The target is the very short patch repair endonuclease from Pseudomonadota.

Target sequence: MADIVDRATRSRMMAGIRGKDTKPEKLVRKLLHAKGYRFRFRHRSLSFRPDLVLAKHNLVVFVHGCFWHRHGGCRYATTPASRREQWLEKFARNVERDSRQIAEARRLGWRVLVIWECGVRHHADRLEELVELIEGGQTSMEWPSKPPRGALPPERCDRQHPLRLARCRR

Starting nanobody (VHH), numbered sequentially rather than by an antibody scheme: QLQLVESGGGLVQAGGSLRLSCTASGSTYHMGWFRQGPGKEREFVAYIFLGGGEIYYADSVKGRFTISRDNAKNTLYLQMNSLKSEDTAVYYCAARPAGYALEFVWGKGTRVTVSS

Computed backbone of the complex, before any changes:
């Protein structure tokens, strides 16, 4: 059994060293600032602190790590093998809290944009899509619109490193 | 627009069993059951994560309740055994739709009353 090896290998595969050292929300702030947007980190109408508020666009922005916020269908939304129950509890609380905050913002009339970490780190070439979303008329949005799939070995292969054994069982 | 319809609630004696169902009108990622007892805030009961098929239960229902889903029917189930009066509540199905929505969609609820 190779839980420790699989975990370490998965971590290296999922994270670029420079990208991992810079928080996705800081990258988003830099990019939007360079595009000329003005934003704040709170608004008196909200009971929580979103990642960004673009008041001129009536927009609340959340920057979500895919692992912690359980990006649906995303290869980066993995679950560690050890202490699985404790992880699942944290994930359930995060997802429920996200739902509550988004619902509050929408009930109060805000547009909502969720930016997933996978897009910030791996699709920087598509940043103009954020400008289109901000300037458009949609009220509930996420970016990227589709999660990344593939590129990592299938789950049935992560128990054995492919290069070491040259096969995938099952 | 995703819609959720619960069914299976009713009156049951303590120690009894009841099975709740929730049918979704479209594809979902995460689904779960919540409940709201008289004079209480809505509380988490059980949750199932689509990404890994992983399940999490609130401590108060562990060993008594079983959550499951039938993806072919877009239906979530909650098997409730060894029911207690404290389980009396309106039970709500919640789901995170596949694709674009990030807010839970909630059903209208189904009432469960456990008599002593």

All structures and binding changes here are computed predictions, not measurements.

The first design makes the substitution F104S in the binder. F104 rests against the target's helical residues V95, E96 and S99, and its backbone hydrogen-bonds to S99. In this model, F104S appears to leave the binder worse at binding the target. No reliable pose emerges, but serine is probably too small to cover the surface under the ring. The starting design is kept.

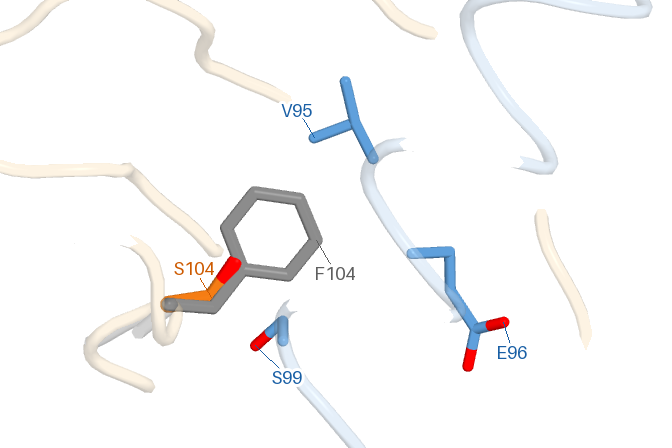
F104S is laid onto the earlier pose, with the old side chain gray, the new one orange and target residues V95, E96 and S99 blue. Here and below, any dashes link polar atoms that lie close in one sampled model; a bond that most other predictions lack is treated as absent in the text.

E103F replaces a binder glutamate that touches target A103 and forms a salt bridge with target R106. Computationally, this design binds unfavorably compared with the starting one. Its placement is uncertain. A phenyl ring cannot pair with arginine as a carboxylate does, which may explain the loss. E103 stays.

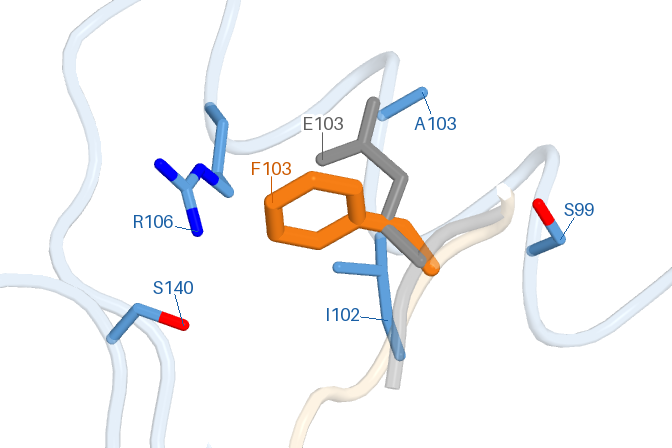
E103F is overlaid on the earlier pose beside target S99, I102, A103, R106 and S140.

Next is E54P. Binder E54 hydrogen-bonds to target T79, forms a salt bridge with R84 and lies against both of them and L88. Per the model, E54P probably lowers affinity for the target. The new contacts cannot be read with confidence. Proline removes the charge and constrains the backbone, and either could matter. The substitution is dropped.

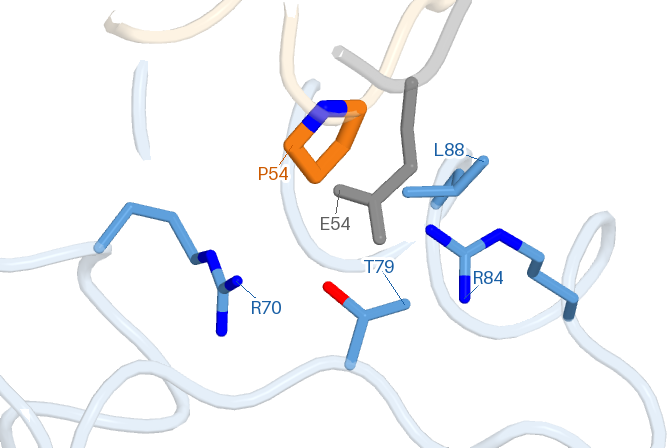
E54P is shown with target R70, T79, R84 and L88.

E54D shortens the same glutamate, which meets target T79, R84 and L88, by one methylene. In this model, the substitution appears to make the binder better at binding the target. D54 keeps the hydrogen bond, the salt bridge and the packing against T79 and L88, though it no longer packs against R84. The shorter acid may hold the same polar partners with less flexibility to lose. This becomes the best design so far.

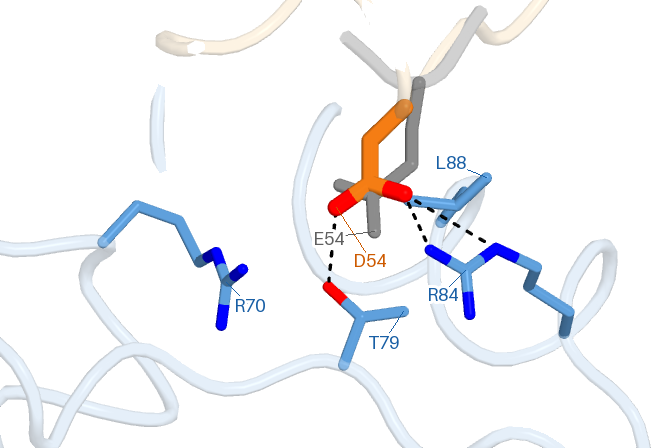
E54D is shown among target R70, T79, R84 and L88.

On that background, D54L puts a hydrocarbon side chain in place of the aspartate that bonds to target T79 and R84 and touches L88. Computationally, the leucine design binds much less favorably than the best design so far. The model gives no dependable arrangement for it. Leucine can supply neither polar interaction, suggesting that greasy contact with target L88 is not enough. D54 is retained.

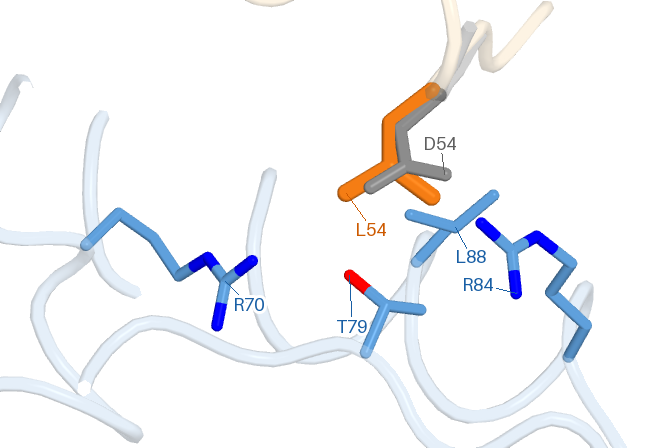
D54L is laid onto the earlier pose near target R70, T79, R84 and L88.

F104N exchanges the binder ring lying across target V95, E96 and S99 for a small amide. Per the model, this probably lowers affinity. N104 keeps the backbone hydrogen bond to S99 and adds another bond to that residue, but the packing on all three is gone. The extra bond apparently does not repay the lost surface, so F104 stays.

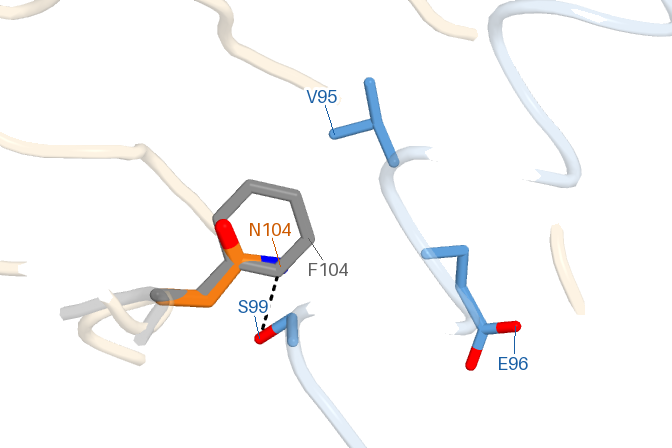
F104N is shown against target V95, E96 and S99.

F49W enlarges a binder ring that sits among target R70, L88, F91 and A92. In this model, F49W appears to leave the nanobody a poorer binder. W49 still meets L88, F91 and A92 but loses R70. Elsewhere, binder Y29 gains contact with target G73, while binder L50 leaves target G72. The bulkier indole may shift the fit against this target loop. F49 is kept.

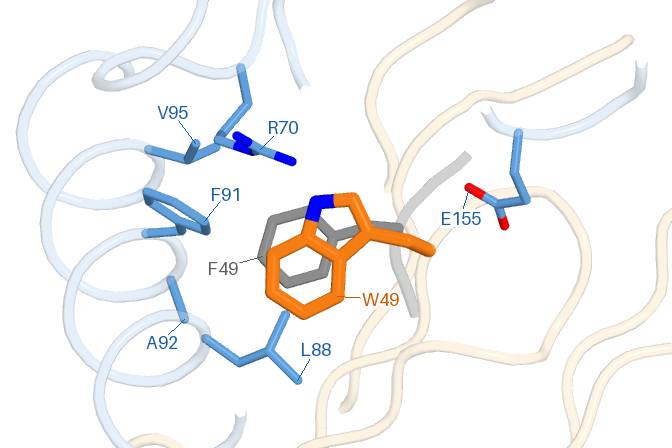
F49W is shown with target R70, L88, F91, A92, V95 and E155.

G99R adds a long, positive side chain where the binder's glycine only grazes target E142. Computationally, this design binds far less favorably than the best design so far. With no trustworthy pose, there is no evidence of a salt bridge to E142. Arginine may lack room, or the binder loop may need glycine's backbone freedom. G99 remains.

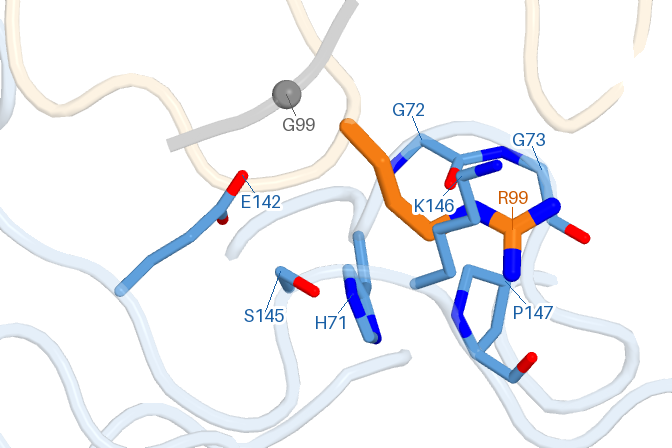
G99R is overlaid on the earlier pose near target H71, G72, G73, E142 and P147.

Y56D replaces a binder tyrosine that lies along the target helix at E85, L88, E89 and A92. Per the model, Y56D probably lowers affinity sharply. The complex is not confidently placed. Aspartate would remove a broad packing face and bring negative charge close to two target glutamates, both plausible penalties. Y56 stays.

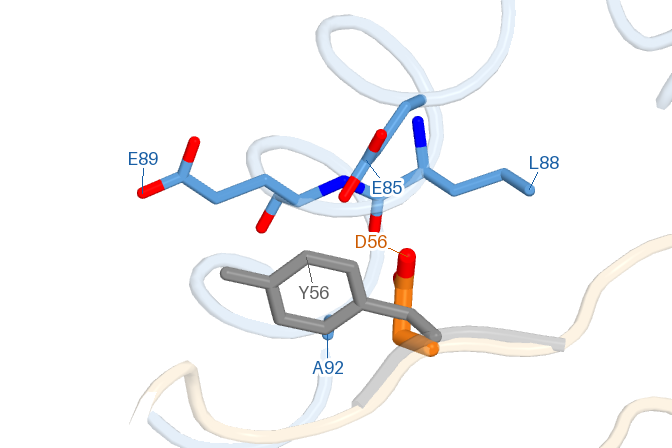
Y56D is laid onto the earlier pose beside target E85, L88, E89 and A92.

L50T puts a smaller, polar residue where the binder's leucine contacts target G72. In this model, L50T appears to improve binding. T50 only brushes target G72 and G73, while binder H30 gains packing against target V95. Less bulk beside the glycines may let the neighboring surface settle, though the contacts of T50 itself do not explain the gain. The best design so far now carries E54D+L50T.

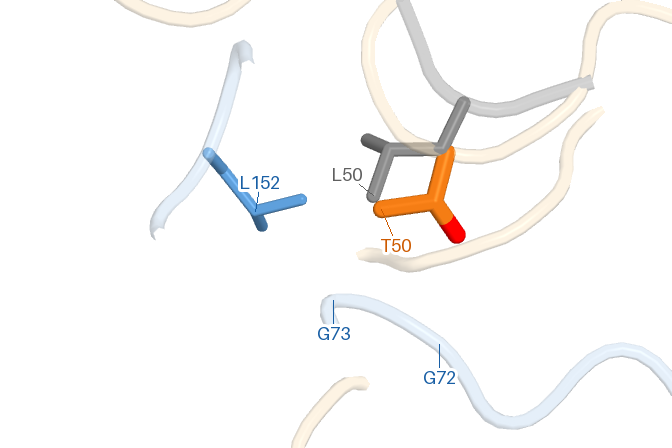
L50T is shown with target G72, G73 and L152.

F104L keeps a hydrophobic side chain at a binder position whose ring now covers target V95 and S99, with a backbone bond to S99. Computationally, the design binds much less favorably than the best design so far. L104 still touches both residues but loses that bond, and binder H30 loses its bond to the backbone of target R70. New contacts form between binder F44 and target A92, and between binder L102 and target E142. The ring's shape may help seat the wider interface, and F104 is kept.

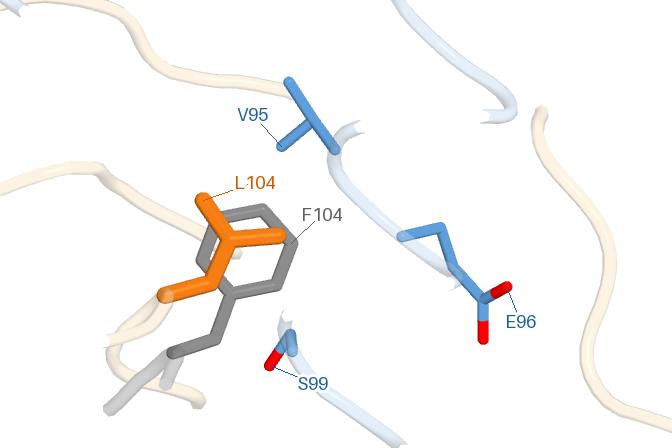
F104L is shown beside target V95, E96 and S99.

D54T removes the charge from the binder aspartate, which in the current pose forms salt bridges with target R70 and R84, hydrogen-bonds to T79 and touches T79 and L88. Per the model, D54T probably causes a large drop in affinity. T54 hydrogen-bonds to R84 and touches L88, but the salt bridges and T79 contacts disappear. Binder R96 gains a bond to the backbone of target R70. As with proline and leucine, the missing carboxylate is the likely cost. D54 stays.

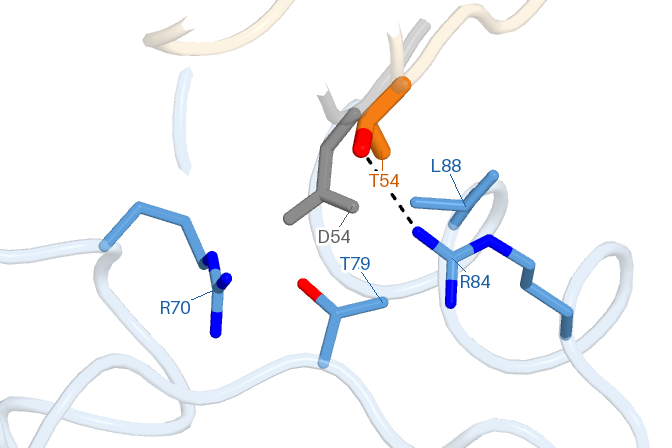
D54T is shown with target R70, T79, R84 and L88.

F104E places an acid where the binder's ring covers target V95 and S99. In this model, F104E appears to leave the binder far worse at binding the target. No pose is reliable enough to interpret. A carboxylate is probably a poor cover for valine and may be repelled by nearby target E96. The substitution is set aside.

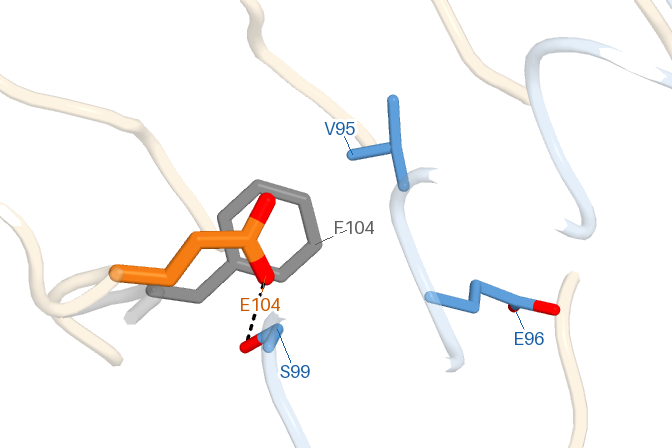
F104E is shown near target V95, E96 and S99.

F104T puts a short, branched alcohol in place of the same ring over target V95 and S99. Computationally, the threonine design binds unfavorably compared with the best design so far. T104 hydrogen-bonds to S99 but loses the packing and its backbone bond, while binder R96 gains a bond to the backbone of target V95. Polar bonds again seem an inadequate replacement for the ring, which is retained.

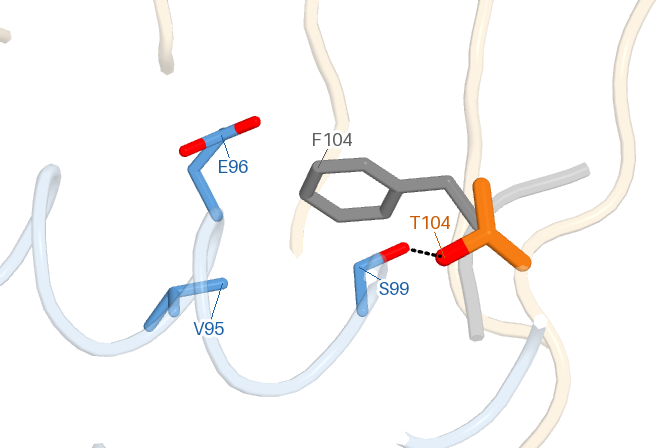
F104T is shown against target V95, E96 and S99.

A101N gives an amide to a binder position whose alanine makes only glancing contact with target S140. Per the model, A101N probably boosts affinity greatly. N101 nestles against target H71, G72 and W116, hydrogen-bonds to the G72 backbone and uses its own backbone to bond to E142. Binder R96 gains bonds to the backbones of target H69 and R70, and binder Y29 reaches target G73, although binder H30 leaves target V95. The asparagine plausibly ties the target's loop and neighboring strands to the binder. The best design so far becomes E54D+L50T+A101N.

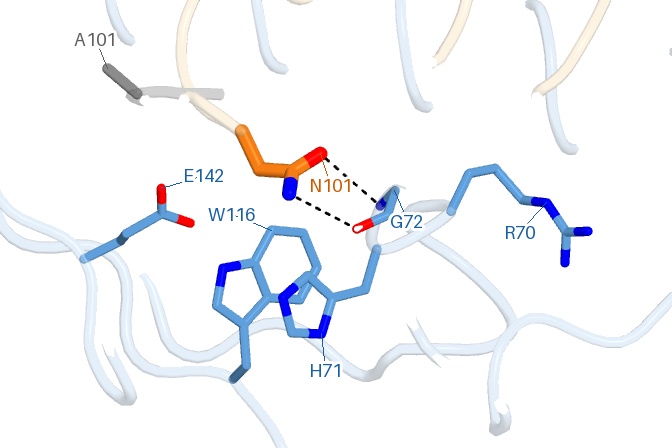
A101N is shown with the old binder laid onto the new pose, among target R70, H71, G72, W116 and E142.

R96Y replaces the binder arginine that bonds to the backbones of target H69 and R70 and rests on V95. In this model, R96Y appears to weaken binding severely. Y96 makes only a faint contact with target W116, and binder F104 loses touch with target E96. Tyrosine probably cannot reproduce the flexible reach and multiple hydrogen-bond donors that suit arginine to backbone carbonyls. R96 stays.

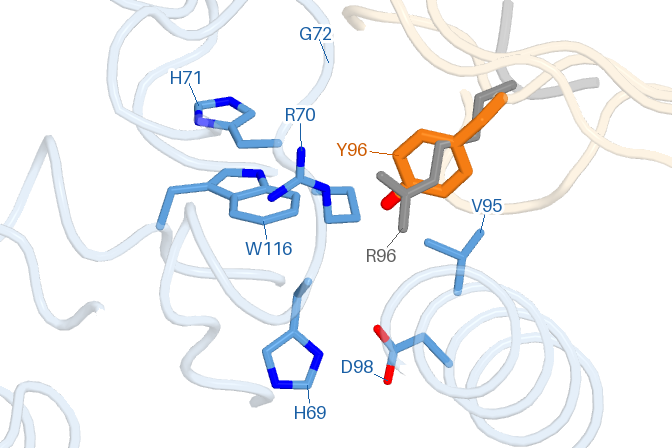
R96Y is shown with target H69, R70, H71, G72, V95, D98 and W116.

Y47D swaps a binder tyrosine that leans on target V95 for a short acid. Computationally, this design binds far less favorably than the best design so far. Its docking is unresolved, but replacing an aromatic surface with a charge next to valine is likely to be costly. Y47 is kept.

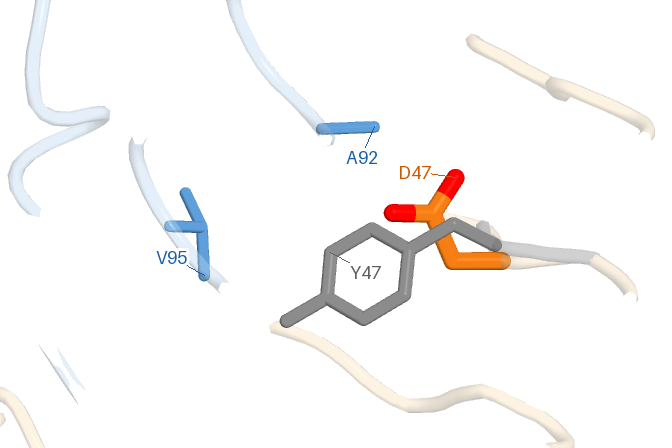
Y47D is overlaid on the earlier pose beside target A92 and V95.

F104S is now made on the E54D+L50T+A101N background, where the binder's ring spans target V95, E96 and S99 and its backbone bonds to S99. Per the model, F104S probably lowers affinity by a wide margin. S104 keeps only the backbone bond, and binder R96 also loses its packing against target V95. This suggests that the ring supports neighboring contacts as well as making its own. F104 remains.

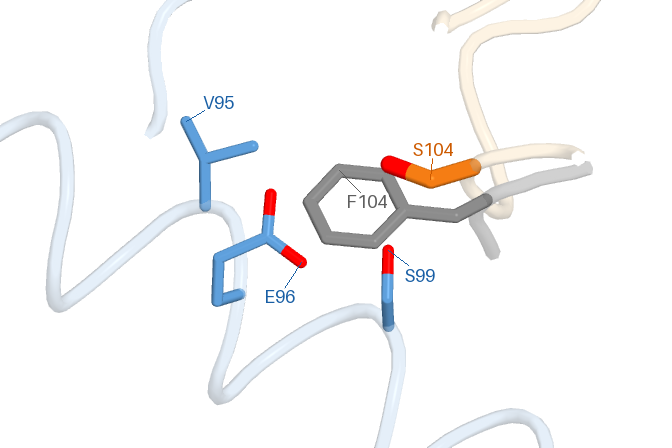
F104S is shown with target V95, E96 and S99.

The best design overall carries L50T+E54D+A101N. It has a confidently modelled interface and is predicted to bind far better than the starting design.

Final sequence: QLQLVESGGGLVQAGGSLRLSCTASGSTYHMGWFRQGPGKEREFVAYIFTGGGDIYYADSVKGRFTISRDNAKNTLYLQMNSLKSEDTAVYYCAARPAGYNLEFVWGKGTRVTVSS

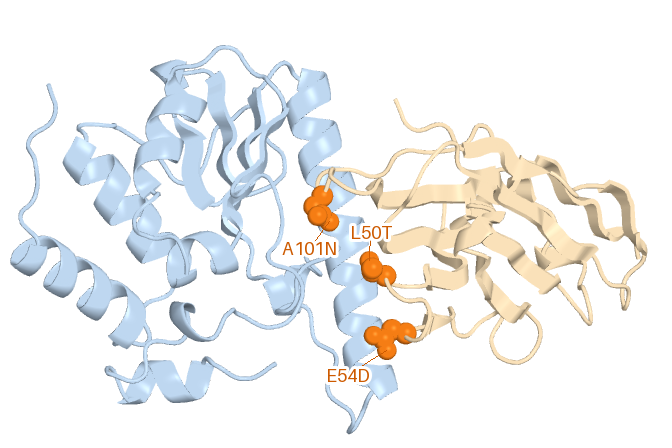
The whole final complex is shown with the target pale blue, the binder pale orange and the side chains from L50T+E54D+A101N as orange spheres.

The predictions favor a binder that covers the target's helical face from E85 to S99 with aromatic side chains, namely Y47, F49, Y56 and F104. Fit appears to matter as well as hydrophobicity, since phenylalanine is preferred to tryptophan at binder position 49 and to leucine and every polar residue tried at 104. On either side of this patch, the model favors acids facing target arginines: binder D54, in preference to glutamate, at target R84 and T79, and binder E103 at target R106.

Along the target loop from H69 to G73, the predictions favor side chains that hydrogen-bond to the backbone. Binder R96 and N101 do this, with N101 also reaching target W116 and E142, and threonine is preferred to leucine at binder position 50. Binder H30 bonds to the same loop and binder L102 packs against target I102 and V114, though neither is varied here.

The changes to avoid, on these predictions, are removing the acid at binder position 54 or 103, replacing the ring at 104, putting aspartate in place of the tyrosine at 47 or 56, trading R96 for tyrosine, and adding bulk through F49W or G99R.